# Substitutions in a minibinder against an anti-sigma F factor antagonist

The target was the anti-sigma F factor antagonist from Alicyclobacillaceae.

Target sequence: MKVQIETMNRGAMMVATLHGELDHHAAENVRGTLDREIEATKVDCLILDLRGVTFMDSSGLGVILGRYKKMQAISGELVVTSLSKPVERLFEMSGLHKIMKIYKDRETAIKALKEVTK

Starting binder sequence: SVKEVKALREIKDPDTLDVLAALLAFALARYARGEVTEEEAERWIRRQFREIHVTDERELDLLMEELRRIVREAGDDVEELRRRIRALFDYIRQ

Folding the sequences together gives this model.
């Protein structure tokens, strides 16, 4: 599991791109990396780009819920993009799709969130 | 008494409670099927509560006691587990 962090929109927006399997083994590292970056930048919006996520389990869903709550605590927003069909099904089964916006790709999410964060 | 878990009252969004109940139901079902040990399931569940700011160890102990009762009664039935866990949250928040 690899996490790439990009900031944009003068630091108001962060894109975290995940690659690999987001499972029990990866969860702690991903959580730690995202929390450090959120705390350092205090972004308004976090985009989780899941295009490279080949597998996810309930530990991965827990990481995402926890980051949703962390963004809520700083009055920010969390969105997700580029869900594979298996991951999309997990979001639907858990109800995560009811609490956060899901975009087809990061370009669409960036455009939509730039309209709000300006 | 589990009604002493006041931290759950701070969660205003019912959809967030539904997601949490689903995640806990998945974990309890895995435990009931023998896919993880009780200790592994409990550690993971406590972490999920802490992630949503339920951090007091006494409150976590009370929640775990209720979840053990729920899994004894519902087994590995995810939908029944989810329903009972959500009902527990609603009871606490009254």

All structures and outcomes described here were computed, and no affinity was measured.

## Trial 1: p.Phe26Leu and p.Ala27Glu

Together, p.Phe26Leu and p.Ala27Glu in binder helix 2 were predicted to strengthen binding over the starting design. Phe26 had rested against target Ser58 and Met93, whereas the smaller leucine kept only Ser58. Ala27 had made no steady contact, but glutamate reached target His24 with a hydrogen bond. Binder Arg47 also gained a salt bridge to target Glu28. The new polar contacts may have helped, although neither substitution was tested alone. Both were carried forward.

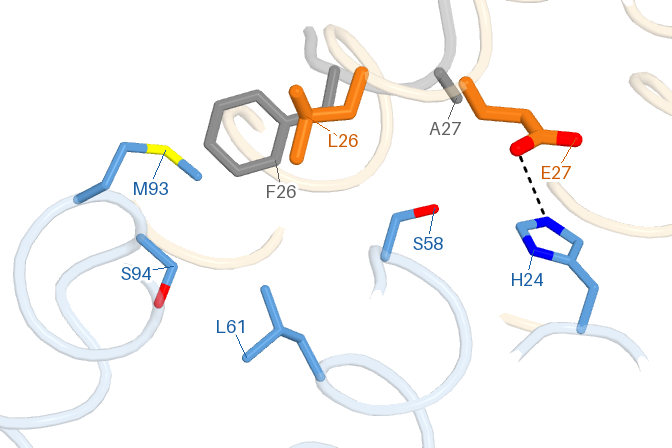
Substitutions p.Phe26Leu and p.Ala27Glu, with old side chains in gray, new ones in orange, and target His24, Ser58, Leu61, Met93 and Ser94 in blue. The close-ups each come from a single predicted structure, whose polar contacts are dashed; the text goes by what most predictions agree on, which may be fewer bonds.

## Trial 2: p.Gln48Glu and p.Glu51Asn

In helix 3, p.Gln48Glu with p.Glu51Asn gave a far poorer predicted binder than the best design so far. Binder Gln48 had only grazed target Arg31 and Gly62, while Glu51 had formed salt bridges with target Arg31 and Arg67. The variant could not be placed reliably on the target. Neutral asparagine cannot replace that charge pairing, a plausible cause, though the substitutions were not separated. Neither was kept.

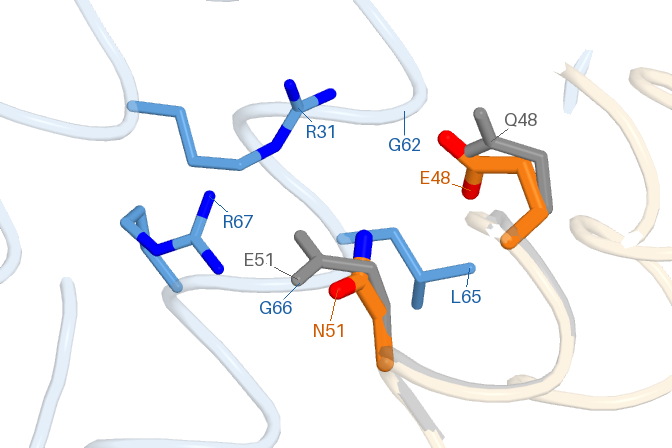
Substitutions p.Gln48Glu and p.Glu51Asn, laid onto the earlier design's pose, near target Arg31, Gly62 and Arg67.

## Trial 3: p.Leu26Val and p.Arg47Asp

Combining p.Leu26Val and p.Arg47Asp left predicted binding about the same. The shorter valine hardly reached target Ser58, which binder Leu23 now contacted. Arg47, in helix 3, had paired with target Glu28 while lying against the like-charged Arg31; aspartate made no steady contact. Losing an attraction and a repulsion together may have had little net effect. The pair was not retained.

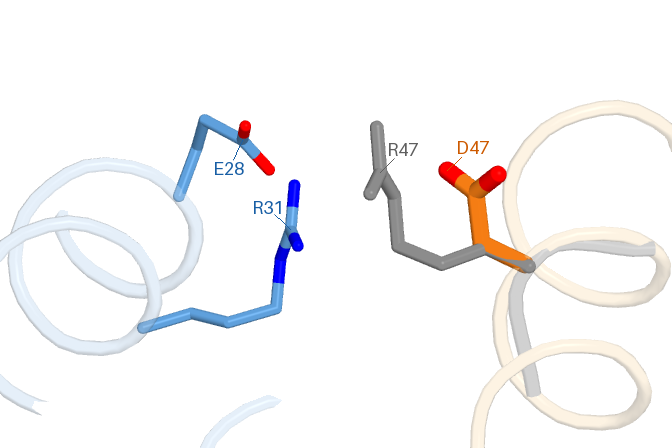
Substitution p.Arg47Asp beside target Glu28 and Arg31.

## Trial 4: p.Asp15Met

The helix 2 substitution p.Asp15Met was computed to be strongly unfavorable. Methionine lay against target Lys98 and Ile99, as aspartate had. Binder Leu26 lost contact with target Ser58, and binder Arg30 gained a salt bridge to target Asp57. These modest shifts did not explain so large a decline, and Asp15 stayed.

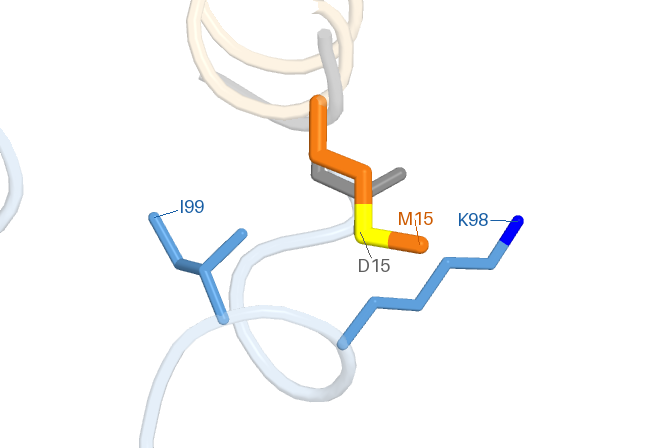
Substitution p.Asp15Met beside target Lys98 and Ile99.

## Trial 5: p.Leu23Ile

With p.Leu23Ile, the design became a better predicted binder. Both side chains met target Leu61 from helix 2, and binder Leu20 gained contact with target Leu65. Isoleucine is similarly hydrophobic but branches closer to the backbone, which may have let the helix fit these leucines more closely. This variant became the best design so far.

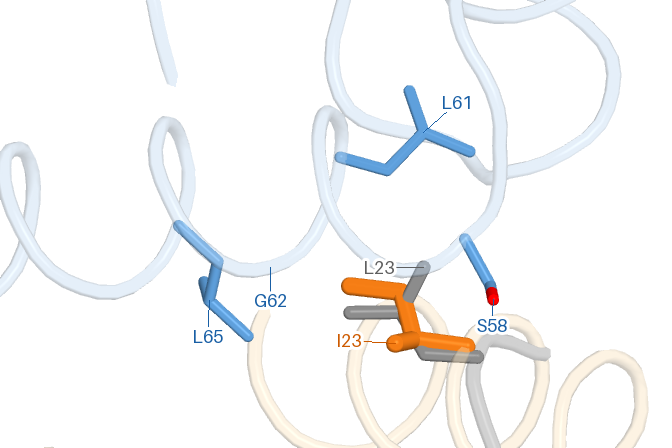
Substitution p.Leu23Ile among target Ser58, Leu61, Gly62 and Leu65.

## Trial 6: p.Glu51Gln

On its own, p.Glu51Gln was predicted to weaken binding greatly. Binder Glu51 had lain over target Gly66 and bridged Arg31 and Arg67, despite the nearby negative charge of target Asp35. With glutamine, no dependable binding mode emerged. Because glutamine has nearly the same shape but no charge, the result pointed to the carboxylate as the important feature. The substitution was dropped.

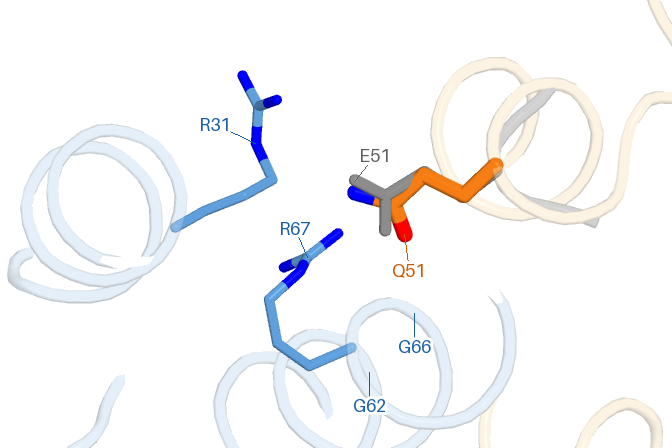
Substitution p.Glu51Gln, laid onto the earlier design's pose, near target Arg31, Gly66 and Arg67.

## Trial 7: p.Asp15Trp and p.Glu51Ser

Pairing p.Asp15Trp with p.Glu51Ser produced a much poorer predicted binder. Its position on the target was uncertain, so new contacts could not be assigned. Bulky tryptophan replaced the aspartate beside target Lys98 and Ile99, and small, neutral serine replaced the partner of target Arg31 and Arg67. The lost charge at position 51 could have sufficed, but tryptophan may have contributed. Both were discarded.

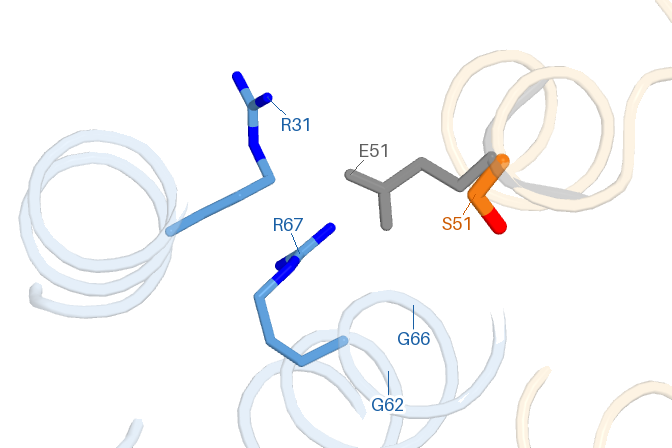
Substitution p.Glu51Ser, laid onto the earlier design's pose, near target Arg31, Gly66 and Arg67.

## Trial 8: p.Asp18Asn and p.Arg30Asn

Two helix 2 substitutions, p.Asp18Asn and p.Arg30Asn, were computed to be roughly neutral. Binder residue 18 skimmed target Ser94 before and after. Arg30 had lightly brushed target His24, Asp57 and Ser58, and asparagine brushed only Ser58. Binder Thr16 gained contact with target Lys69, while binder Asp15 lost Lys98. Both substituted positions appeared peripheral, and neither change was adopted.

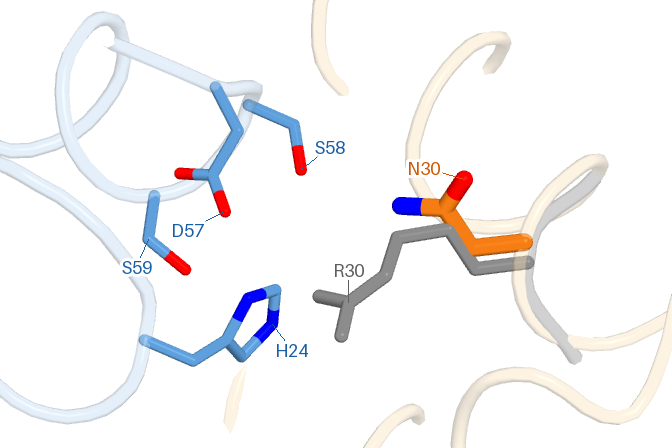
Substitution p.Arg30Asn near target His24, Asp57, Ser58 and Ser59.

## Trial 9: p.Glu51Leu

A large loss of predicted binding followed p.Glu51Leu. The variant had no trustworthy modelled placement. Leucine might cover target Gly66, but it cannot form salt bridges with Arg31 and Arg67. Hydrophobic bulk thus seemed no better a replacement for the charge than a polar amide, and Glu51 remained.

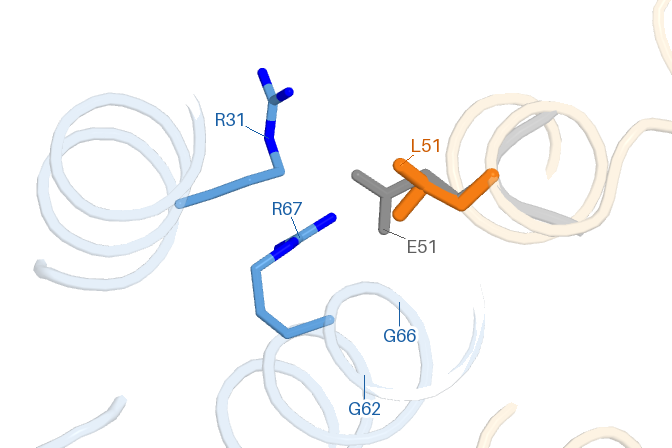
Substitution p.Glu51Leu, laid onto the earlier design's pose, near target Arg31, Gly66 and Arg67.

## Trial 10: p.Gln48Asp and p.Glu51Asp

The combination of p.Gln48Asp and p.Glu51Asp was computed to be favorable. Binder Asp51 preserved the salt bridges to target Arg31 and Arg67, lay against Arg31 and Gly66, and was no longer close to target Asp35. Asp48 sat at the fringe of target Arg31 and Gly62. The shorter acid at 51 may have kept the attraction while easing repulsion, and Asp48 added negative charge nearby, but their effects were not isolated.

Elsewhere, binder Val19 gained contact with target Ser94 and binder Glu27 with Ser58. Binder Trp44 moved from target Ser58 and Ser59 to His24, giving up a hydrogen bond, and binder Leu20 lost Leu65. Both substitutions were carried forward.

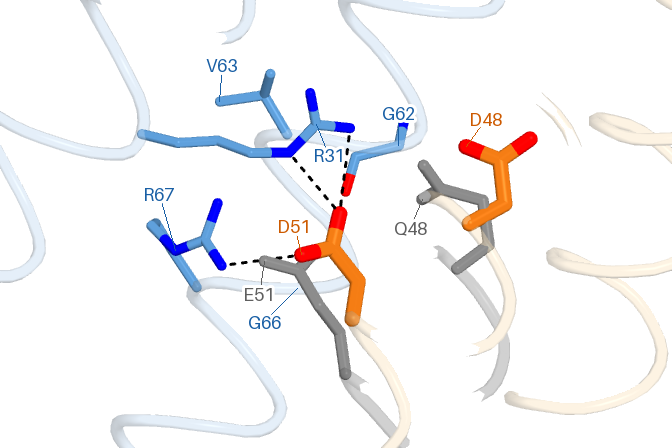
Substitutions p.Gln48Asp and p.Glu51Asp near target Arg31, Gly62, Gly66 and Arg67.

## Trial 11: p.Arg30Lys and p.Arg47Gln

Predicted binding was essentially unchanged by p.Arg30Lys with p.Arg47Gln. Lysine, also positively charged, maintained the salt bridge that binder Arg30 now made with target Asp57. Gln47 still touched target Arg31, but without the repulsion from it or the salt bridge to Glu28, changes that may have offset each other. Neither substitution was kept.

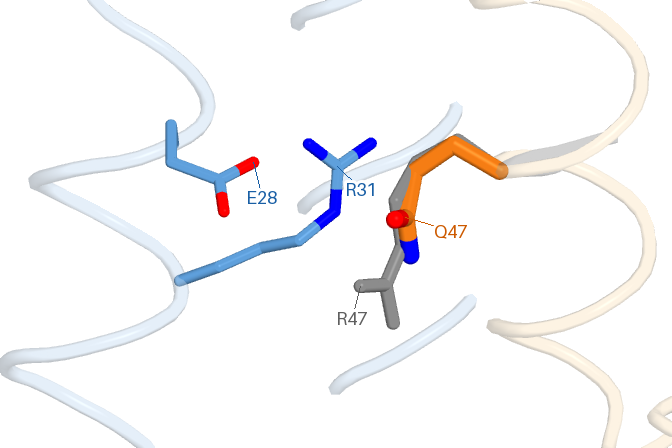
Substitution p.Arg47Gln beside target Glu28 and Arg31.

## Trial 12: p.Val19Ala and p.Asp51Arg

Introducing p.Val19Ala and p.Asp51Arg was predicted to weaken binding severely. No reliable arrangement of the complex was found. Binder Val19, in helix 2, had nestled among target Leu65, Ser94, Gly95 and Leu96, a space alanine would fill less well. Arginine at 51 would face target Arg31 and Arg67 with a like charge. Either change could have been harmful, and both were rejected.

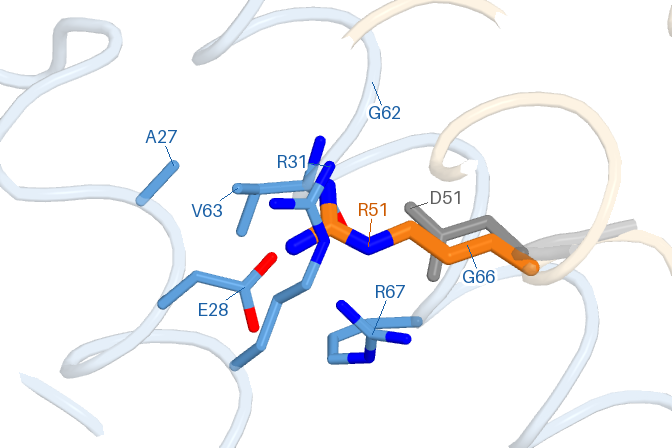
Substitution p.Asp51Arg, laid onto the earlier design's pose, near target Glu28, Arg31 and Arg67.

## Trial 13: p.Asp15Leu

The p.Asp15Leu variant was about as good a predicted binder as the best design so far. Leucine kept the contacts with target Lys98 and Ile99. A negative charge therefore seemed unnecessary here, and its loss could not by itself account for the earlier methionine result. Asp15 was retained.

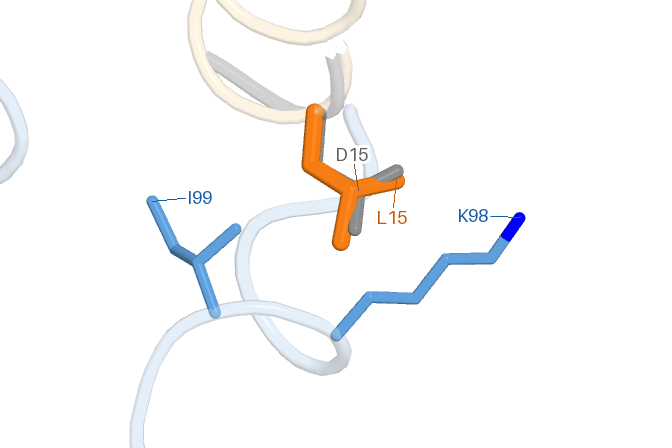
Substitution p.Asp15Leu beside target Lys98 and Ile99.

## Trial 14: p.Val19Phe

Enlarging binder residue 19 through p.Val19Phe was computed to be highly unfavorable. Phenylalanine kept target Leu65, Ser94 and Leu96, lost Gly95, and reached Leu61 and Ile99. Binder Leu20 regained target Leu65, but binder Asp15 lost Ile99 and binder Leu26 lost Met93, which it had contacted in the best design so far. The ring may have been too large for the site, disturbing helix 2 despite its wider reach. Valine was kept.

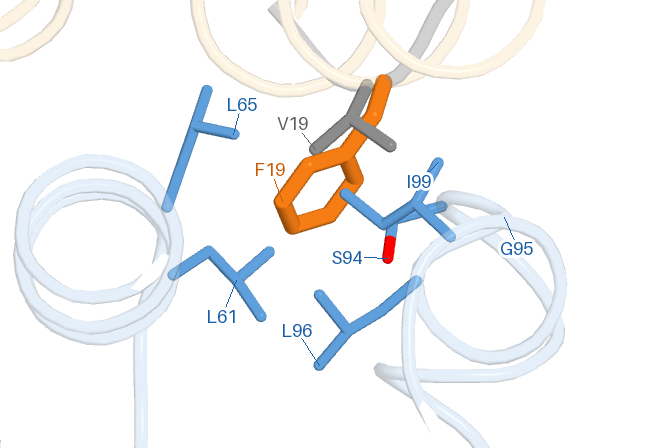
Substitution p.Val19Phe among target Leu61, Leu65, Ser94, Gly95, Leu96 and Ile99.

## Trial 15: p.Leu26Met and p.Arg47Gln

Together, p.Leu26Met and p.Arg47Gln made little difference to predicted binding. The flexible methionine stayed against target Ser58 and exchanged Met93 for Leu61, apparently an even trade of hydrophobic partners. Gln47 again touched target Arg31 without pairing with Glu28. Binder Arg82, in helix 5, lost its hydrogen bond to the backbone of target Ser94. The pair was set aside.

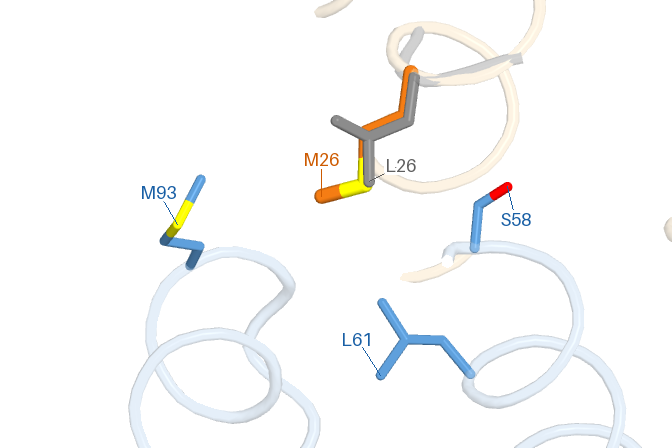
Substitution p.Leu26Met near target Ser58, Leu61 and Met93.

## Trial 16: p.Leu26Met and p.Trp44Val

When p.Leu26Met was combined with p.Trp44Val, the computed effect was again neutral. Methionine now added target Leu61 and Ser94 to Ser58 and Met93. In helix 3, valine only skirted target His24 and Ser59, where tryptophan had leaned on His24. Binder Leu20 and Ile23 gained contacts, while Asp15, Val19 and Arg82 lost some. The large ring at 44 seemed dispensable in this setting, but neither substitution was adopted.

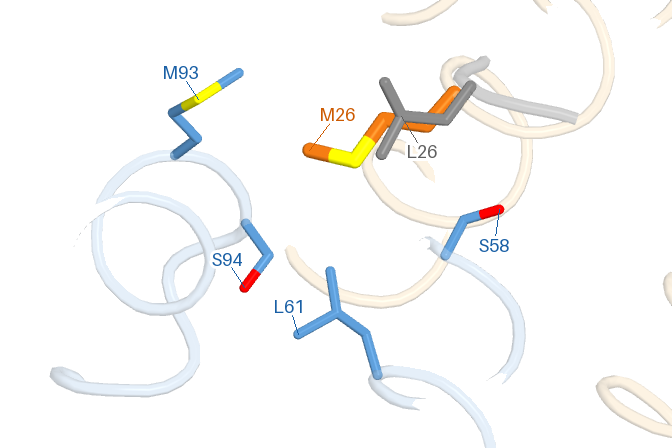
Substitution p.Leu26Met near target Ser58, Leu61, Met93 and Ser94.

## Trial 17: p.Arg47Gln

Tested alone, p.Arg47Gln left predicted binding much as it was. Glutamine retained contact with target Arg31, and binder His53 gained contact with target Lys69. This isolated change suggested that the salt bridge to target Glu28 offered little net benefit, perhaps because it held an arginine next to Arg31. Arg47 stayed in place.

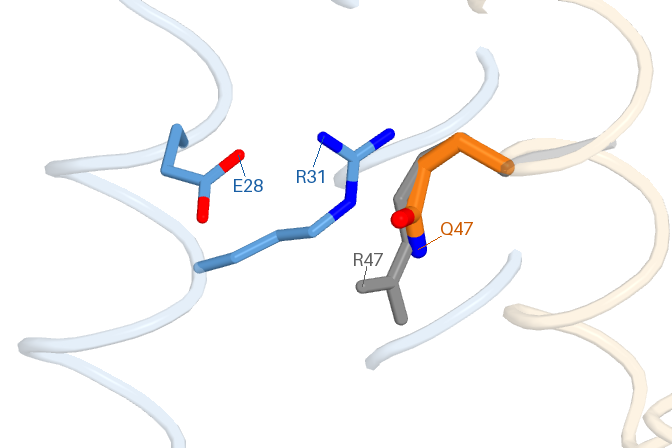
Substitution p.Arg47Gln beside target Glu28 and Arg31.

## Trial 18: p.Asp15Trp and p.Trp44Gln

The variant carrying p.Asp15Trp and p.Trp44Gln was a poorer predicted binder. Trp15 still met target Lys98 and Ile99, while Gln44 contacted target Ser59 instead of His24. Binder Thr16, Leu20 and Ile23 gained contacts, and Arg82 lost its hydrogen bond to target Ser94. That bond had also vanished in neutral variants, so the contacts offered no clear explanation, and neither substitution could be singled out. Both were dropped.

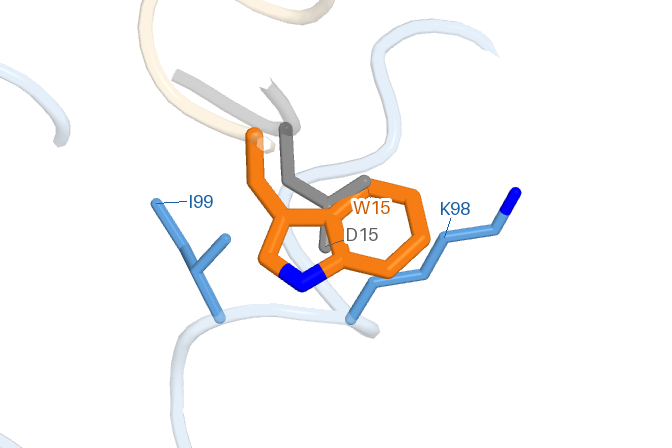
Substitution p.Asp15Trp beside target Lys98 and Ile99.

## The resulting design

The best design overall came from trial 10 and carried p.Leu23Ile, p.Phe26Leu, p.Ala27Glu, p.Gln48Asp and p.Glu51Asp. It was a far better predicted binder than the starting design, with a confidently modelled interface.

Final binder sequence: SVKEVKALREIKDPDTLDVLAAILALELARYARGEVTEEEAERWIRRDFRDIHVTDERELDLLMEELRRIVREAGDDVEELRRRIRALFDYIRQ

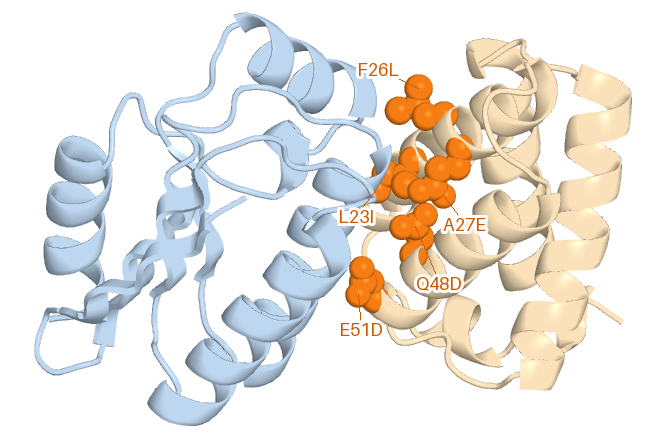
The whole final complex, with the target in pale blue, the binder in pale orange, and side chains that differ from the start as orange spheres.

## What the predictions favor against this target

Above all, the predictions favored an acid at binder position 51, between target Arg31 and Arg67. Glutamate and aspartate both served, with aspartate accompanying Asp48 in the best design. Every variant with a neutral or positive residue there was a far poorer predicted binder.

They also favored moderately sized hydrophobic side chains along binder helix 2: valine at 19 against target Leu65 and Ser94 to Leu96, and isoleucine at 23 against Leu61 and Leu65. Leucine at 26 covered target Ser58 and Met93, although variants with valine or methionine fared similarly. Binder Glu27, introduced with Leu26, ended up hydrogen-bonded to target Ser58. Binder Ala22 near target Ser94, Ile52 against Leu65 and Lys69, and Arg82 at the Met93 and Ser94 backbone completed the interface but were never varied.

Binder positions 18, 30 and 47 appeared tolerant, even where salt bridges were modelled, and position 44 accepted valine alongside Met26. The predictions argued for avoiding loss of the negative charge at 51, phenylalanine at 19 and methionine at 15. Tryptophan at 15 was doubtful, having appeared only in unfavorable pairs, whereas aspartate and leucine there performed alike.